The target is the C-terminal domain of a bacterial GreA/GreB transcription elongation factor.

Target sequence: MESLNKALVLAHIQKTLDEELAVLTRGARASFAAATDPDSRAENKYDTRTLEASYVARGQAQRVQELQSAIHLFQALTQETSSSPSIQLGSFILLDEDQYYFMGPGAGGTEITLDGKEILVITPASPLGKKLMGKRVGDRVEHRPGMGFRITLVE

Starting minibinder sequence: SVLEELKEVLEEAQEEIEKLEKDEEVSDEDLEEMKEILEEMKEALQKADEDDVNVEYIYFHLLLIAKFIIFYHEIIIKKKNN

All structures and binding outcomes here are computed predictions, and none has been measured in an experiment.

## Step 1: Three aliphatic side chains

What happens when the starting binder takes E5I in its first helix, and A66L and H73L in its third?

Prediction: Computed binding goes up, and this design becomes the running best. Binder Ile5 keeps the glutamate's contact with target Thr25 and adds Arg29. Where binder Ala66 reached only target Ala57, leucine also reaches Ala28, Gln60 and Ala61. Binder Leu73 stays against target Thr50 and Ser54, exchanging Leu51 for Ala35 and Ala53.

The target's small alanines plausibly leave room for larger nonpolar partners, though no single change can be given the credit. Other contacts also rearrange, and binder Glu74 gains a salt bridge to target Arg58.

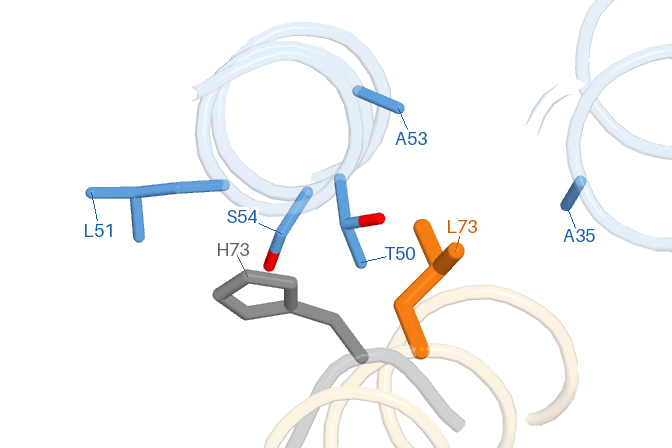
H73L beside target Ala35, Thr50, Leu51, Ala53 and Ser54, with the old side chain gray, the new one orange and target residues blue. Throughout, dashed lines are the polar contacts of just the one model drawn; the text follows the consensus of the predictions, so the two can differ.

## Step 2: Small polar residues

How does the running best respond to E16S in the first helix, with Y59N and L63S in the third?

Prediction: Computed binding falls sharply, and the changes are dropped. Binder Glu16 lay against target Thr36, binder Tyr59 against target Leu21, Leu67, Gln68 and Ile71, and binder Leu63 against target Ala61, Val64 and Gln65. The variant cannot be placed reliably, so its contacts are unknown. Shorter polar side chains may cover these largely nonpolar patches poorly.

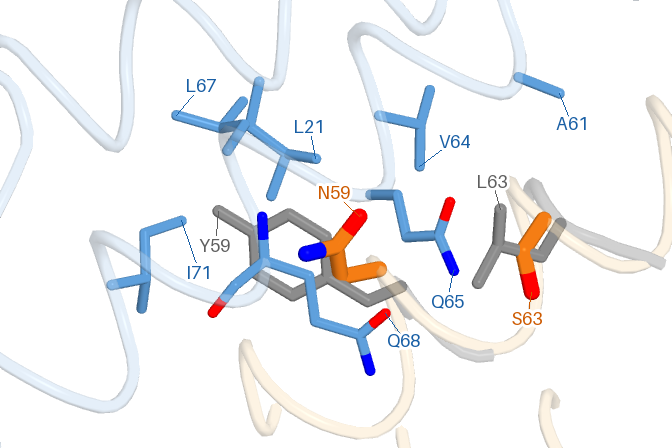
Y59N and L63S with target residues including Leu21, Val64 and Gln68.

## Step 3: Moving the phenylalanines

What do Y59F, F68L and I70F do along the third helix?

Prediction: They are predicted to impair binding severely, so the running best stands. Binder Tyr59 loses its hydroxyl, Phe68 loses the ring that met target Phe32, and binder Ile70 becomes bulkier beside target Ala57 and Arg58. No trustworthy complex emerges. All the new residues are hydrophobic, which suggests that shape matters as well as nonpolar character.

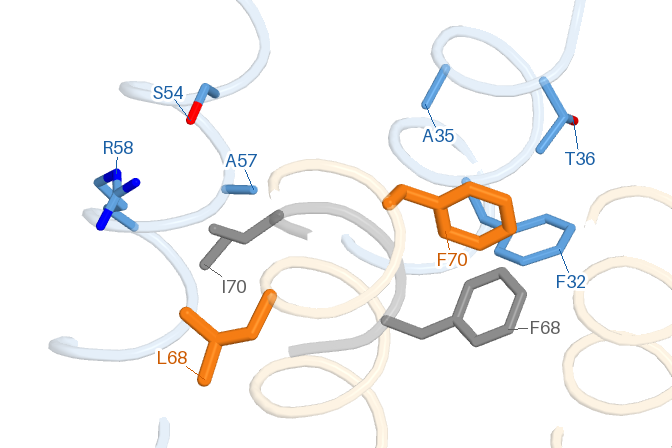
F68L and I70F overlaid on the earlier pose, near target Phe32, Ala57 and Arg58.

## Step 4: Two tryptophans and an amide

How does the binder fare with V2W, E56N and L62W?

Prediction: The predicted effect is strongly negative, and nothing is kept. Binder Val2 touched target Ala22 and Thr25, binder Glu56 hydrogen-bonded to target Gln68 and His72, and binder Leu62 sat against target Leu24, Thr25 and Val64. Tryptophan may be too large for that last site, but the variant's placement is too uncertain to tell.

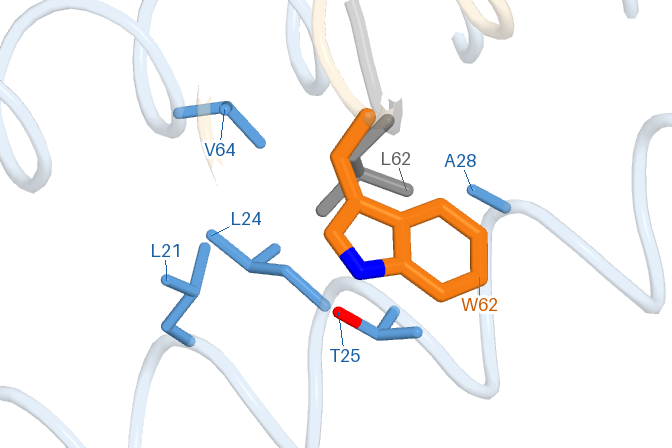
L62W among target Leu21, Leu24, Thr25, Ala28 and Val64.

## Step 5: Early in the third helix

What follows from pairing E56D with Y59I?

Prediction: The pair is predicted to improve binding, and both changes join the running best. Binder Asp56 keeps the hydrogen bond to target His72 and now rests against that residue, while the bond to Gln68 disappears. Binder Ile59 retains target Leu21 and Gln68 but gives up Leu67 and Ile71.

The contacts alone do not explain the gain. Shorter side chains that preserve the charge at one position and the nonpolar surface at the other may let the helix sit more comfortably.

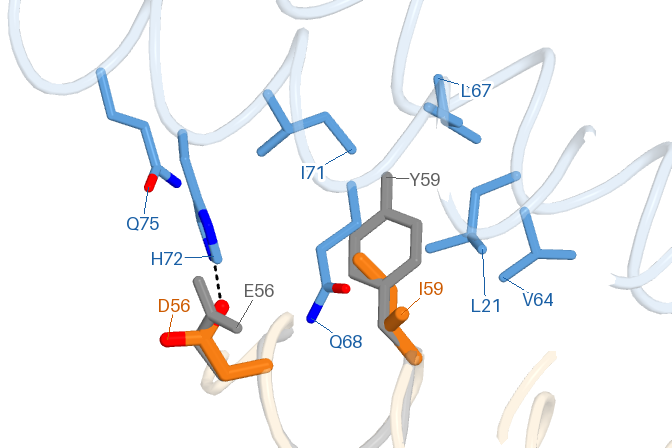
Y59I and E56D with target residues including Leu21, Gln68 and His72.

## Step 6: Toward the binder's tail

What is the effect of F68Y, I77V and K80A together?

Prediction: Computed binding goes far down, and the set is discarded. Binder Phe68, which met target Phe32, gains a hydroxyl, and binder Ile77, which met target Thr50, loses a carbon. Binder Lys80 had only grazed target Arg41 and Ala42. With no dependable structure for the variant, this step cannot separate the three changes.

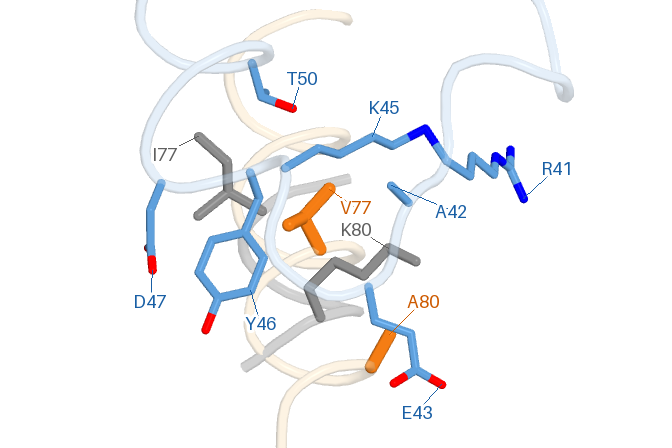
K80A and I77V overlaid on the earlier pose, near target Arg41, Ala42 and Thr50.

## Step 7: Relocating a lysine

What if K80A comes with V55K instead?

Prediction: The predicted effect is again strongly negative, and neither change stays. Binder Val55 lay at the fringe of target Leu21 and Ile71, and binder Lys80 at the fringe of the target's Arg41 loop. The binder now sits differently, and neither new residue holds a consistent contact. A charge near that nonpolar pair is one possible cause.

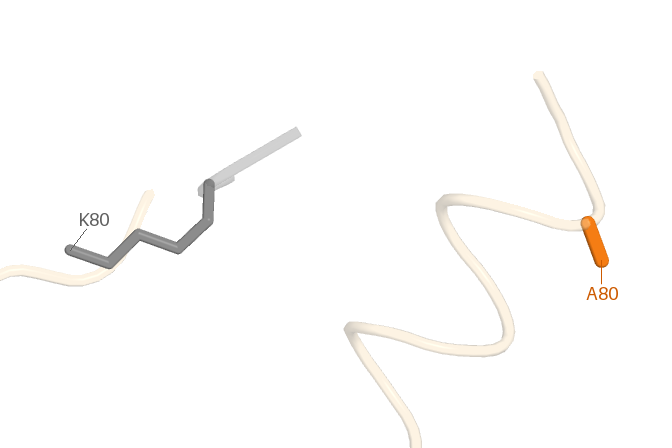
K80A with the old binder overlaid on the new pose, and no target residue near enough to draw.

## Step 8: New charges and a larger ring

How do D56K, F68W and I70E affect the running best?

Prediction: They greatly reduce computed binding and are set aside. The binder loses the aspartate that bonded to target His72, enlarges the ring beside target Phe32, and puts a charge where isoleucine covered target Ala57 and Arg58. Glutamate might seem a natural partner for that arginine, but there is no reliable complex to support such a pairing.

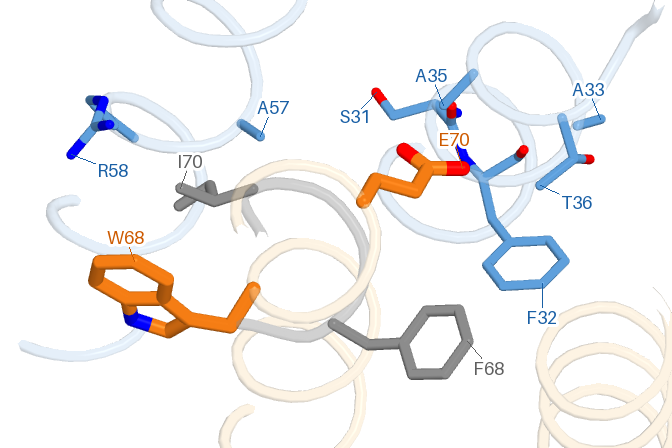
F68W and I70E overlaid on the earlier pose, near target Phe32, Ala57 and Arg58.

## Step 9: Along the first helix

What comes of making the first helix more hydrophobic with V9I and E16L?

Prediction: Computed binding drops steeply, leaving the running best in place. Binder Val9 lay against target Arg29 and Phe32, and binder Glu16 against target Thr36. The new contacts cannot be read with confidence. Either extra bulk at position 9 or the loss of glutamate at 16 could be responsible.

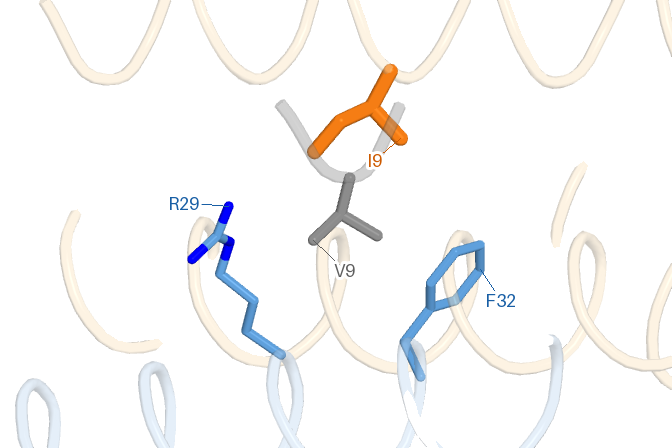
V9I overlaid on the earlier pose, beside target Arg29 and Phe32.

## Step 10: Branching near the backbone

Where do E8V and L62I take the design?

Prediction: Computed binding stays about level, and the changes are not adopted. Binder Val8 only brushes target Arg29, where glutamate formed a salt bridge, but binder Glu12 now forms one and may compensate. Binder Ile62 keeps target Thr25 and Val64 while trading Leu24 for Leu21, so this site appears to accept another aliphatic residue of the same size.

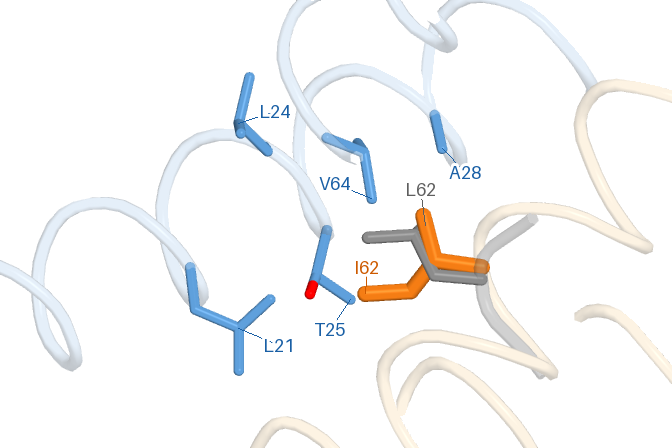
L62I among target Leu21, Leu24, Thr25, Ala28 and Val64.

## Step 11: A loop and the tail

What happens when K80A accompanies the binder loop changes E24P and E25K?

Prediction: The predicted effect is roughly neutral, so the running best is retained. Neither loop position engages the target consistently before or after, and binder Ala80 just skims target Ala42. Binder Lys80 thus looks dispensable, which points to V55K as the likelier problem in step 7.

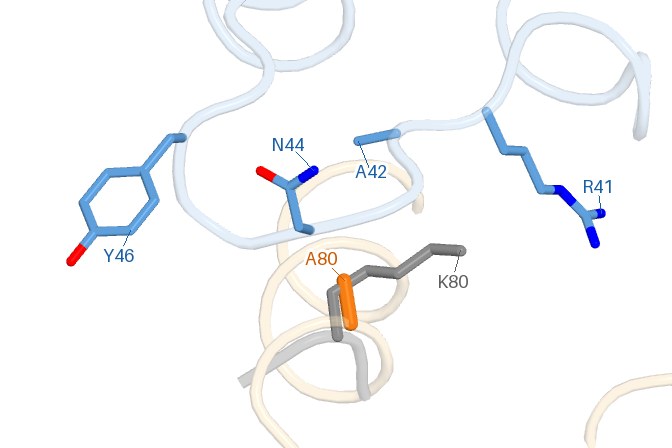
K80A near target Arg41, Ala42, Asn44 and Tyr46.

## Step 12: A valine and a tyrosine

How does the third helix take I69V and K79Y?

Prediction: Computed binding hardly moves, and neither change is carried forward. Binder Val69 still meets target Ser31 and Phe32 but no longer reaches Ala57. Binder Tyr79 removes a positive charge near target Arg41 without forming a lasting contact. Both effects may be small, or they may cancel.

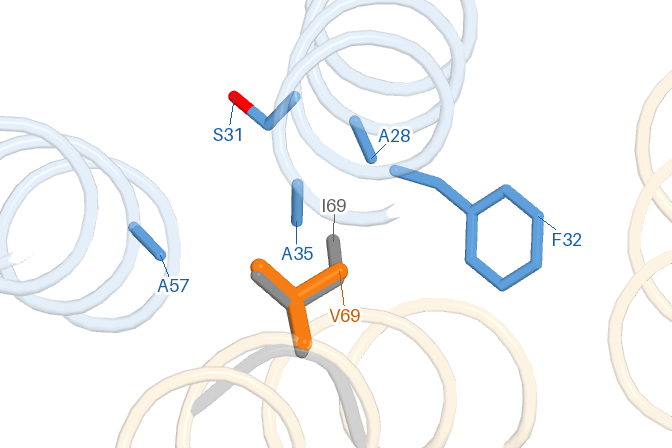
I69V with target Ala28, Ser31, Phe32, Ala35 and Ala57.

## Step 13: Exchanging nonpolar residues

What results from V9I, I76M and I77V?

Prediction: Binding is predicted to remain much the same, and the running best is unchanged. Binder Ile9 keeps target Arg29 and Phe32, binder Met76 remains marginal to target Arg41, and binder Val77 keeps target Thr50.

Tolerance of V9I makes E16L the main suspect in step 9. Likewise, with I77V tolerated here and K80A in step 11, suspicion for step 6 falls on F68Y.

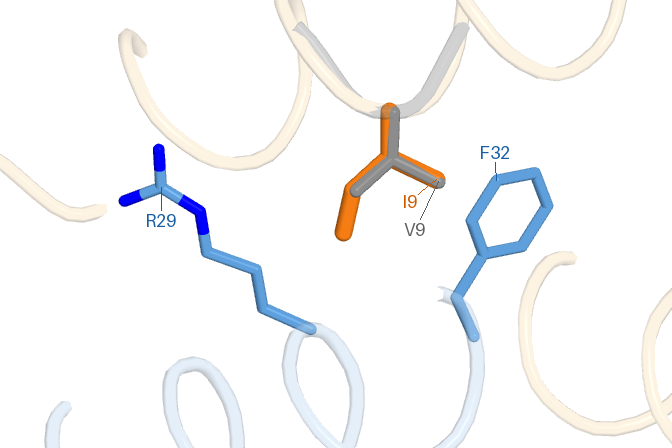
V9I beside target Arg29 and Phe32.

## Step 14: Replacing three isoleucines

What do I58K, I59T and I76D do to the design?

Prediction: A large loss of computed binding rules them out. Binder Ile59 rested on target Leu21 and Gln68, while binder Ile58 and Ile76 lightly touched target Leu21 and Arg41, respectively. The variant has no well-defined position on the target. As in steps 2 and 7, added polarity around target Leu21 may be costly.

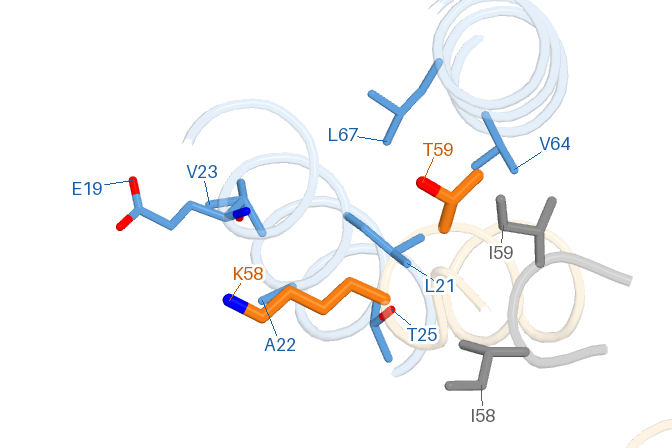
I59T and I58K overlaid on the earlier pose, near target Leu21, Thr25 and Val64.

## Step 15: Two acids and an isoleucine

How do D56L, I65V and E74Y play out?

Prediction: They are predicted to impair binding heavily and are not kept. The binder loses the groups that hydrogen-bonded to target His72 and formed a salt bridge with target Arg58. Binder Ile65 had only a glancing contact with target Ala28. The missing acids are a plausible cause, although the modelled complex is too uncertain to confirm it.

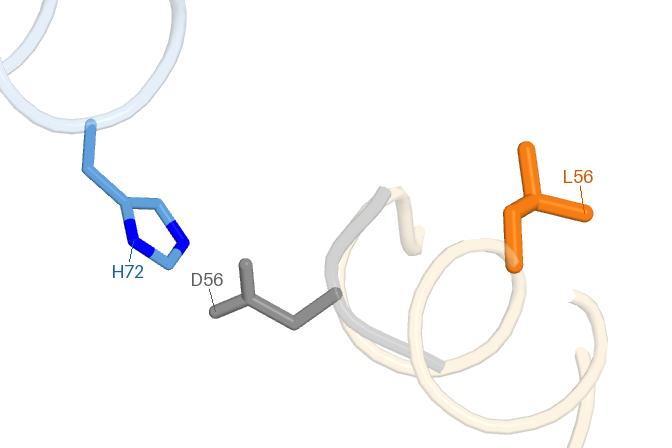
D56L overlaid on the earlier pose, beside target His72.

## Step 16: Close relatives and a proline

What is the outcome of E16D, I69L and K80P?

Prediction: Computed binding goes down markedly, and the running best holds. The variant lacks a credible placement, and each change offers a possible reason. Binder Asp16 may fall short of target Thr36, which glutamate reached. Binder Leu69 branches differently from the isoleucine that fitted target Ser31, Phe32 and Ala57. Proline may distort the end of the binder's helix near target Arg41.

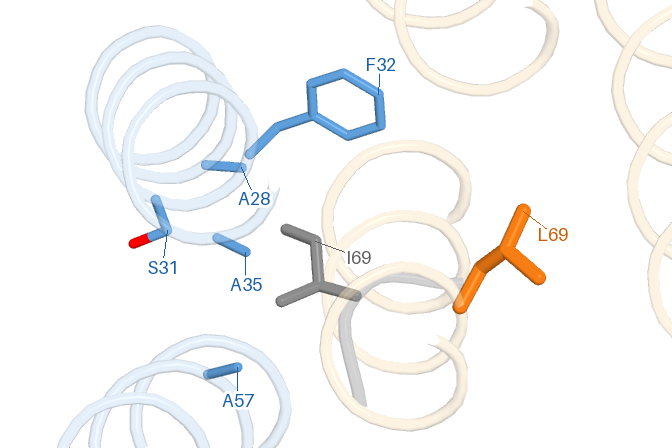
I69L overlaid on the earlier pose, near target Ser31, Phe32 and Ala57.

## Step 17: Relocating an acid

What if D56T removes an acid from one end of the third helix while K80E adds one at the other?

Prediction: The predicted effect is very negative, so both are rejected. Threonine can form hydrogen bonds but may not replace the binder's carboxylate beside target His72. Binder Glu80 could in principle attract target Arg41, yet no dependable arrangement shows it doing so.

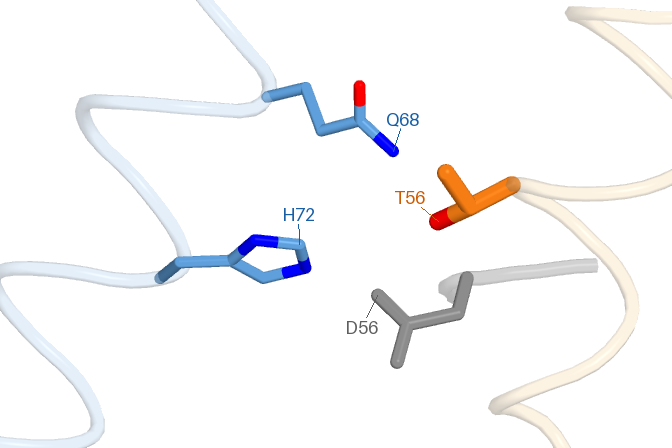
D56T overlaid on the earlier pose, with target Gln68 and His72.

## Step 18: Around target Phe32

How does the binder respond to A13M with I69L?

Prediction: Computed binding falls a long way, and the pair is left out. Binder Ala13 and Ile69 both touched target Phe32, but neither replacement keeps a regular contact. The binder moves, separating its Leu63 from target Ala61 and Gln65, and its Leu66 from target Ala57. Crowding around the target's ring is a reasonable inference, though neither change is tested alone.

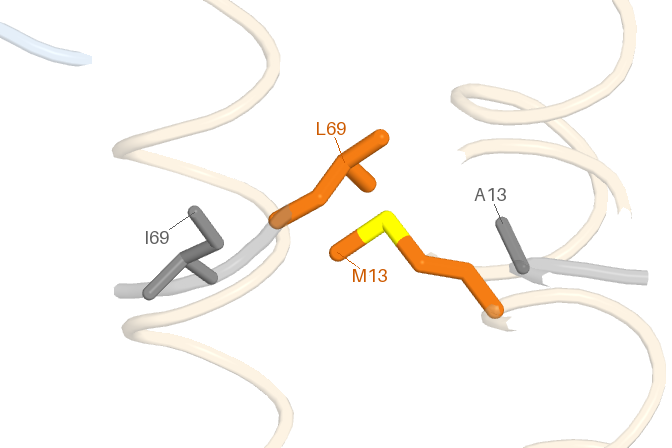
I69L and A13M with the old binder overlaid on the new pose, and no target residue near enough to draw.

## What the predictions favor

The best design overall comes from step 5 and carries E5I, E56D, Y59I, A66L and H73L.

Final sequence: SVLEILKEVLEEAQEEIEKLEKDEEVSDEDLEEMKEILEEMKEALQKADEDDVNVDYIIFHLLLILKFIIFYLEIIIKKKNN

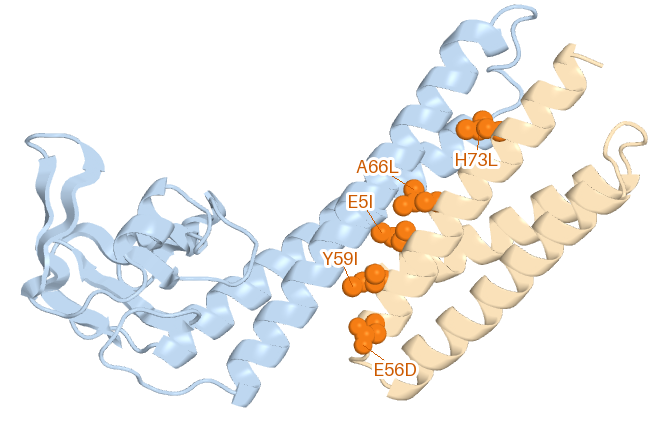
The final complex, with the target pale blue, the binder pale orange and side chains that differ from the start as orange spheres.

The predictions favor a stripe of medium-sized aliphatic residues along the binder's third helix. Its Leu66 and Leu73 cover the target's alanine-rich surface, its Ile59, Leu62 and Leu63 cover the region around target Leu21 and Val64, and its Ile70 meets target Ala57 and Arg58. On the first helix, binder Ile5 lies against target Thr25 and Arg29.

Target Phe32 appears to need a close fit from binder Val9, Ala13, Phe68 and Ile69. Isoleucine at 9 and valine at 69 are tolerated, whereas every set that replaces Phe68 or introduces Leu69 lowers computed binding.

Around this core, the predictions favor binder acids: Asp56 at target His72, Glu74 at target Arg58, Glu16 at target Thr36, and a glutamate within reach of target Arg29. Binder positions 24, 25, 76, 77, 79 and 80 accept some substitutions without predicted gain.

Because the changes come in groups, the warnings remain inferences. They argue against polar or charged binder residues at 55, 58, 59 and 63, bulky rings at 62 and 70, extra bulk at 13, and removal of the acids at 16, 56 and 74.